Designing a nanobody against a RelE/StbE family toxin

The target is a bacterial addiction module toxin of the RelE/StbE family: MTAYKFVTTTTFDKEFKKLDKNVQKIIAKYIKSNLINSTNPFLKGKALTANLKGIWRYRIMNYRLLVEIKEEKFIIKALSIGHRREIYNLK

The starting nanobody, numbered sequentially along its chain, is: EVQLVESGGGLVQAGGSLRLSCAASGFTGKIGPATWYRQAPGKEREWVAAINSLDITKYADSVKGRFTISRDNSKNTVYLQMNSLKPEDTAVYYCNVVIVDPYDEPHEYWGQGTQVTVSS

Co-folded model of the target and the binder:
Amino acid sequence: MTAYKFVTTTTFDKEFKKLDKNVQKIIAKYIKSNLINSTNPFLKGKALTANLKGIWRYRIMNYRLLVEIKEEKFIIKALSIGHRREIYNLK
Amino acid sequence: EVQLVESGGGLVQAGGSLRLSCAASGFTGKIGPATWYRQAPGKEREWVAAINSLDITKYADSVKGRFTISRDNSKNTVYLQMNSLKPEDTAVYYCNVVIVDPYDEPHEYWGQGTQVTVSS
């Protein structure tokens, strides 16, 4: 059974470290439960428009996690994390 | 050329402990997610422990509480501390890492494996 690997970026790391410690724990728990070694990362995510090929969004309470899912490599690449009011979404 | 060298396997009696190491070299950038897999004779390969660059860890149910994954970024090395070993832990253990470089796409690499044998 092929499982997806969760890879972070420099941008995501900086944004994550700025969050309150309690928020970091909530987001880390979500990532652990749903994304690390996931066999179906699409289940709880929402694909953005077709113009952003492979770009998905997860909702974690009032926060949004933006990722690229590279299906051919079984990699989830975390692009950005932020409060829903502070993160730009595609309309 | 990226190289992963696993070590620390061997023969141990049930209840014993082993520490596996996976040393990565030959790259620029950093180790991203690292995962230990194992494969017993006649069985499919399965993951047992994972850690990412934020030190978020995940364990298979069969090893929770007994195995601990960790990493030392200064040595580009990932570890698996295996305690309270059982005969059913007997397998070849493989290190898997994704190397992250600001100028390249992430790329997955495998080690050659190290044998762990747990006798009753």

All structures and outcomes here are computed predictions, untested by experiment.

What does Lys30Arg do in the binder's CDR1, where the lysine has no steady contact with the target? Predicted binding is essentially unchanged. The arginine hydrogen-bonds to the backbone of target Thr8, but packing elsewhere is reshuffled, perhaps offsetting the gain. Lys30 stays.

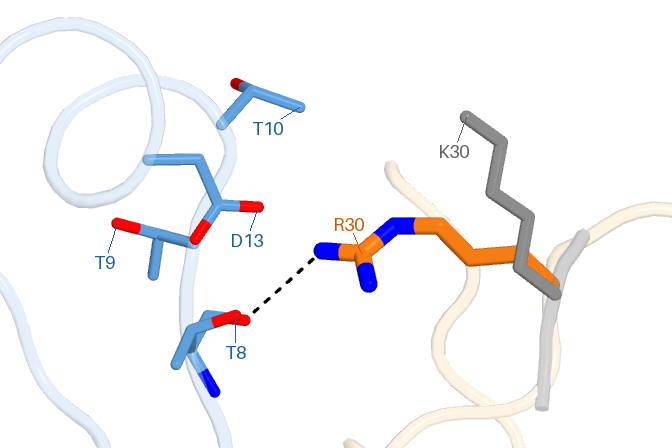
Lys30Arg near target Thr8 and Asp13, with the old side chain gray, the new one orange and target residues blue. Only one of the repeated predictions is pictured each time, with dashes for its possible hydrogen bonds; the text goes by what most predictions agree on, which may be fewer bonds.

Binder Pro33 in CDR1 rests on target Val7, and Glu108 in CDR3 forms a salt bridge with target Lys5. How do Pro33Phe and Glu108Asp fare together? Computed binding goes down sharply, and the complex cannot be modelled with confidence. The ring may crowd the target strand, or the shorter acid may fall short of the lysine.

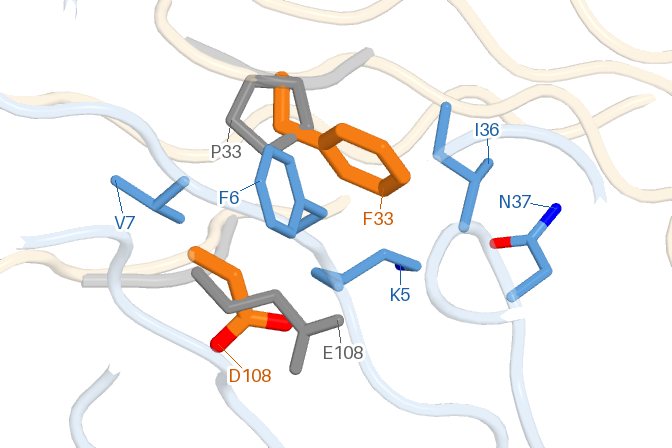
Pro33Phe and Glu108Asp, overlaid on the earlier pose, near target Lys5 and Val7.

What about Asn52Tyr in CDR2, where the asparagine only grazes target Phe6 and Ile36? Predicted binding is much weaker, with no reliable placement of the binder. A light contact need not mean spare room, and tyrosine is probably too bulky here.

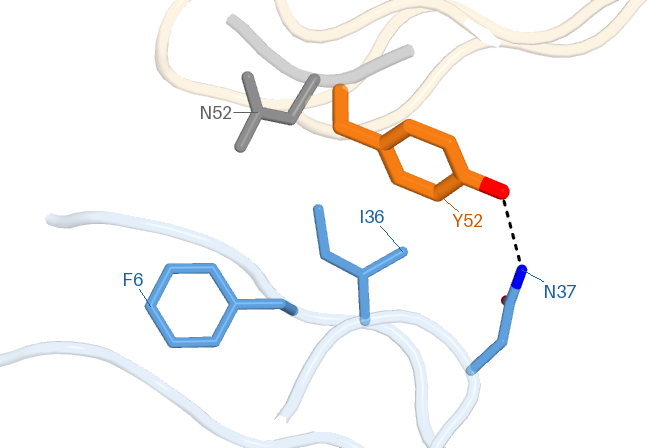
Asn52Tyr beside target Phe6, Ile36 and Asn37.

Binder Ile56, also in CDR2, lies against target Ala28, Ile31, Lys32 and Ile36. What follows from Ile56Arg? Predicted affinity decreases steeply, leaving the binding geometry uncertain. This largely hydrophobic patch likely suits a compact nonpolar side chain better than a long positive one, especially beside a lysine.

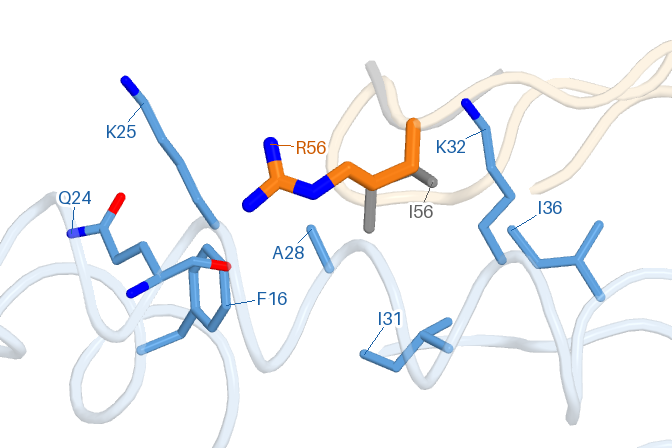
Ile56Arg, overlaid on the earlier pose, among target Ala28, Ile31, Lys32 and Ile36.

How does Ile56Met do on that same patch, paired with Glu105Gly at a CDR3 residue that forms a salt bridge with target Lys70? Predicted binding is greatly reduced, and no dependable complex emerges. Methionine remains nonpolar but lacks isoleucine's branching, while glycine removes the charge and loosens the loop. Either could be responsible.

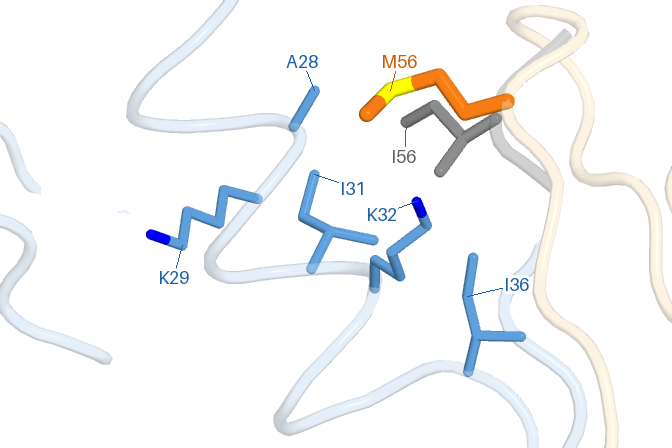
Ile56Met, overlaid on the earlier pose, near target Ala28, Lys32 and Ile36.

In CDR2, Leu54 nestles against target Thr8, Phe12 and Phe16, while Lys58 lies along target Lys32 and Ile36 and hydrogen-bonds to their backbone. What happens with Leu54Ile and Lys58Arg? Computed binding goes down a long way, and the model cannot settle on an arrangement. Both swaps preserve the chemical class, so shape may matter at one or both sites.

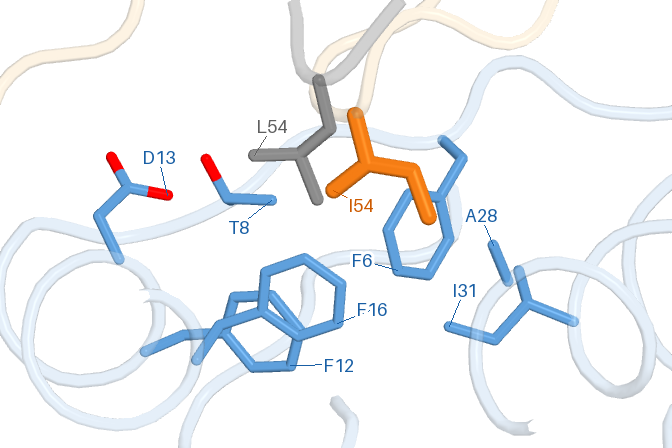
Leu54Ile near target Thr8, Phe12 and Phe16.

And what does Lys58Arg do alone, at those same backbone contacts? Predicted binding is far weaker, again without a trustworthy complex. Arginine's broad, flat tip may not fit where lysine's small amino group meets the backbone. This swap could explain the previous result by itself, leaving Leu54Ile unjudged.

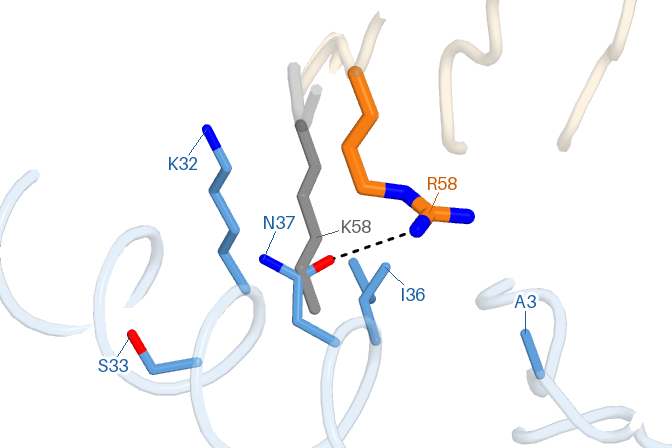
Lys58Arg near target Lys32, Ser33, Ile36 and Asn37.

Suppose Leu54Asn, at the target's two phenylalanines, comes with Val98Ile, at a CDR3 residue touching target Lys5 and Val7. What then? Predicted affinity decreases markedly, and the binder's position is unresolved. Asparagine is a poor partner for a hydrophobic surface, though the larger isoleucine could also crowd the strand.

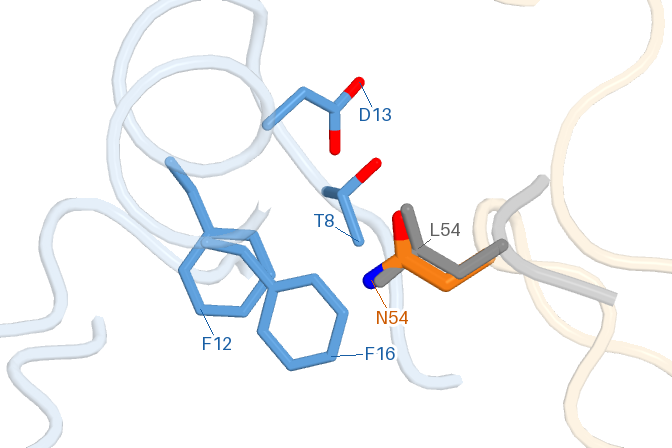
Leu54Asn, overlaid on the earlier pose, near target Phe12 and Phe16.

Binder Thr35 in CDR1 just brushes target Lys5 and Asn37. How does Thr35Trp fare alongside Leu54Thr at the phenylalanine site? Predicted binding is severely reduced, with no convincing docked structure. Tryptophan may lack room, or threonine may cover too little of the aromatic surface. The starting sequence remains the best design so far.

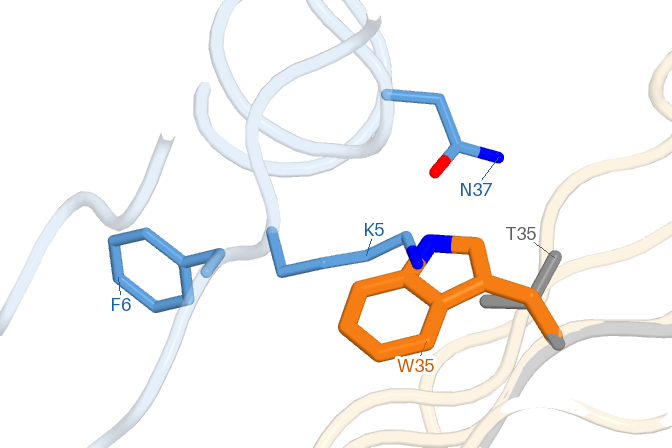
Thr35Trp, overlaid on the earlier pose, near target Lys5, Phe6 and Asn37.

Binder Ser53 in CDR2 hydrogen-bonds to target Thr8, and Val100 in CDR3 sits against target Val7. What comes of Ser53Ala with Val100Thr? Computed binding goes up substantially, and both swaps are carried forward. Each new residue makes only faint contact, but others engage: binder Lys30 forms a salt bridge with target Asp13, Thr57 makes a backbone hydrogen bond to target Lys32, and Asp104 meets target Thr9. The binder may be settling into a better fit, though neither swap can be credited alone.

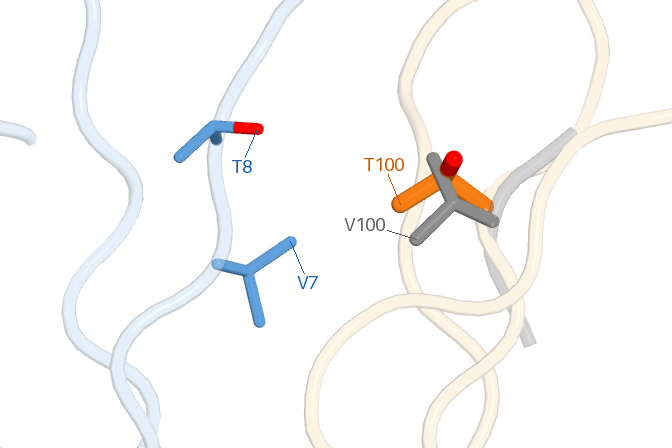
Val100Thr beside target Val7 and Thr8.

In this design, CDR2's Ala50 scarcely reaches target Ile36 and Asn37, while CDR3's Asp104 touches target Thr9 and hydrogen-bonds to target Thr10 and, through backbone, Lys77. What do Ala50Val and Asp104Asn change? Predicted affinity stays about level, so neither is kept. Valine now rests on target Ile36, but asparagine retains only the Lys77 bond. Salt bridges elsewhere also change, and the gains and losses may cancel.

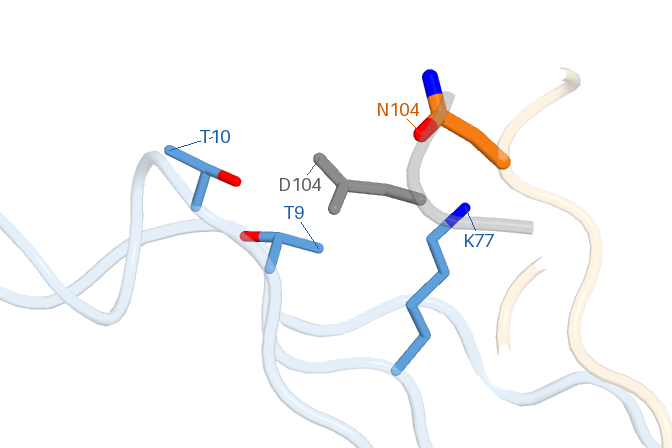
Asp104Asn near target Thr9, Thr10 and Lys77.

In CDR3, Asn96 hydrogen-bonds to target Lys5, and Glu105 now pairs with target Lys70 and Lys77. What is the effect of Asn96Leu with Glu105Tyr? Predicted binding is much weaker, and no pose can be trusted. Losing the acid between two lysines is a plausible cause, but leucine also removes a polar partner for target Lys5.

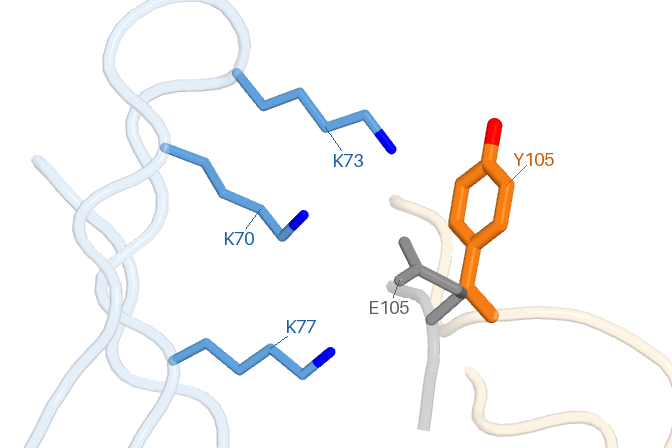
Glu105Tyr, overlaid on the earlier pose, near target Lys70, Lys73 and Lys77.

How about Lys58Asn, where the lysine still hydrogen-bonds to the backbone of target Lys32 and Ile36? Predicted affinity decreases greatly. Asparagine bonds to target Asn37 instead, and despite some new packing elsewhere, binder Tyr37 loses its hydrogen bond to target Lys5, while Trp47 and Ile56 lose contact with target Asn37 and Ile36, respectively. Taken with the arginine result, this suggests that both lysine's reach and its small tip matter.

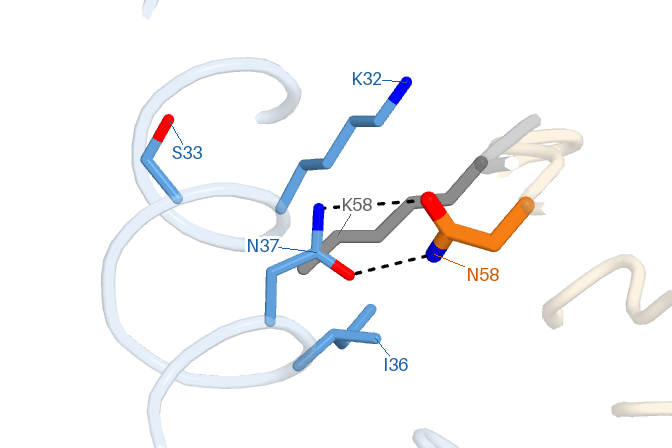
Lys58Asn near target Lys32, Ile36 and Asn37.

Binder Pro33 now lies against target Phe6 and Val7. What does Pro33Asn bring? Predicted binding is improved, and the swap joins the best design so far. Asparagine leans on target Lys5 and hydrogen-bonds to the backbone of target Phe6. Nearby, binder Val98 trades target Lys5 for Ile75, and Asn96 loses its hydrogen bond to target Lys5. The gain probably reflects a small polar side chain satisfying a strand backbone in a way proline cannot.

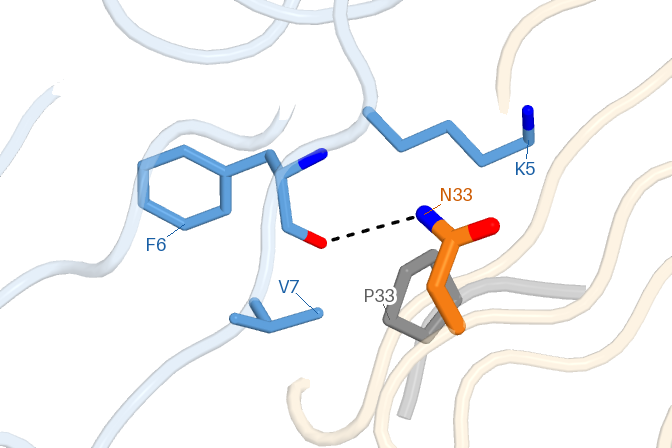
Pro33Asn beside target Lys5, Phe6 and Val7.

Next door in CDR1, Gly32 is only just in touch with target Phe6 and Val7. How does Gly32Leu fare? Computed binding goes down steeply, so glycine stays. Leucine reaches target Val7, but the binder shifts: its Thr100 leaves Val7, and its Asp104 loses contacts with target Thr9 and Thr10. The added bulk seems to displace CDR3, costing more than it contributes.

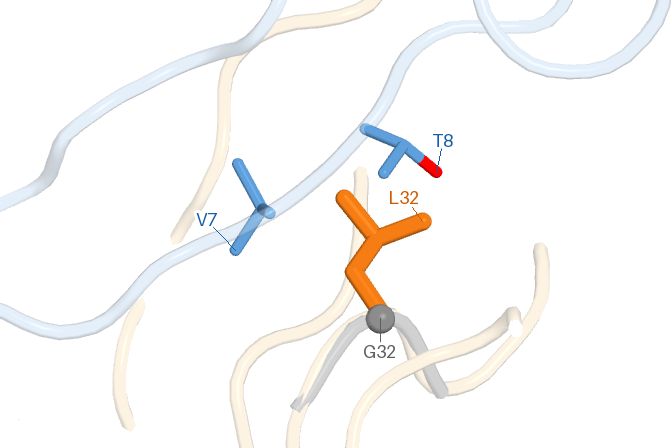
Gly32Leu beside target Val7 and Thr8.

What happens with Leu54Trp, where the leucine contacts target Thr8, Phe12 and Phe16? Predicted binding is stronger, and the swap is kept. Tryptophan lies against Asp13, Phe16 and Lys17 on the target helix and hydrogen-bonds to Asp13, while binder Asp104 gains packing against target Thr10. The broad ring likely suits this mixed surface because it offers both a nonpolar face and an NH donor.

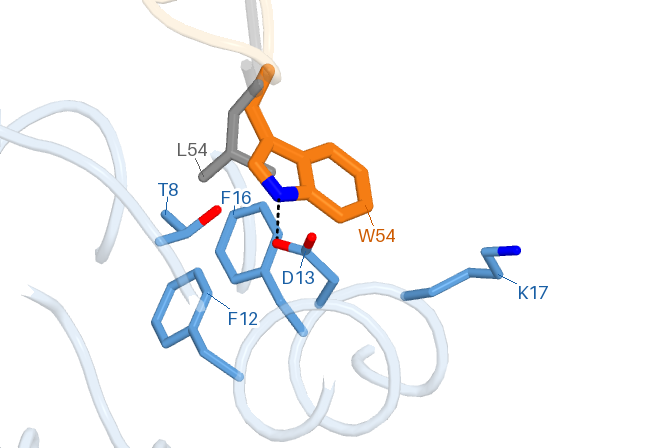
Leu54Trp near target Phe12, Asp13, Phe16 and Lys17.

The best design overall carries Pro33Asn, Ser53Ala, Leu54Trp and Val100Thr. Its interface is modelled with confidence, and its predicted binding is far stronger than that of the starting nanobody.

Its sequence is: EVQLVESGGGLVQAGGSLRLSCAASGFTGKIGNATWYRQAPGKEREWVAAINAWDITKYADSVKGRFTISRDNSKNTVYLQMNSLKPEDTAVYYCNVVITDPYDEPHEYWGQGTQVTVSS

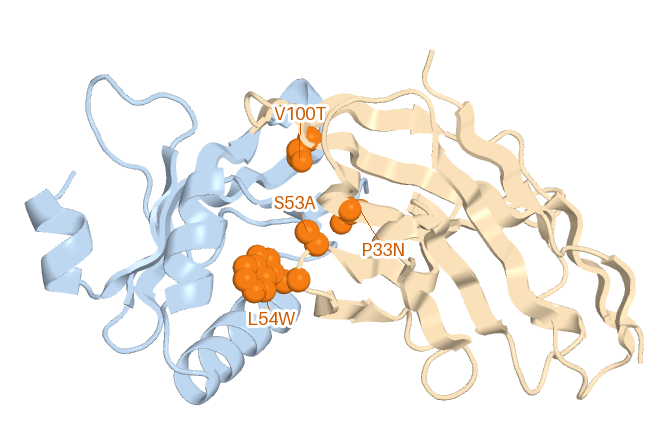
The final complex, with the target pale blue, the binder pale orange and side chains that differ from the start as orange spheres.

So what does this target want from a binder? Along its strand from Lys5 to Val7, the predictions favor modest side chains: binder Gly32, Asn33 to bond with the backbone, and Val98 and Thr100 against target Val7. At the helix bearing target Asp13 and Phe16, they favor tryptophan at binder position 54, with Lys30 pairing with the aspartate. Around target Lys32 and Ile36, they favor hydrophobic Ile56 and specifically lysine at 58. The modelled interface also matches target lysines with binder acids, Glu105 for Lys70 and Lys77 and Glu108 for Lys5, although neither acid is tested alone. Binder Asp104 holds target Thr9 and Thr10, and the framework's Tyr37 and Trp47 meet target Lys5 and Asn37.

The predictions argue against bulk at binder positions 32 and 52, arginine at 56, and arginine or asparagine at 58. Large rings at 33 or 35, small polar residues at 54 and loss of the acid at 105 are also suspect, but that evidence comes only from paired swaps.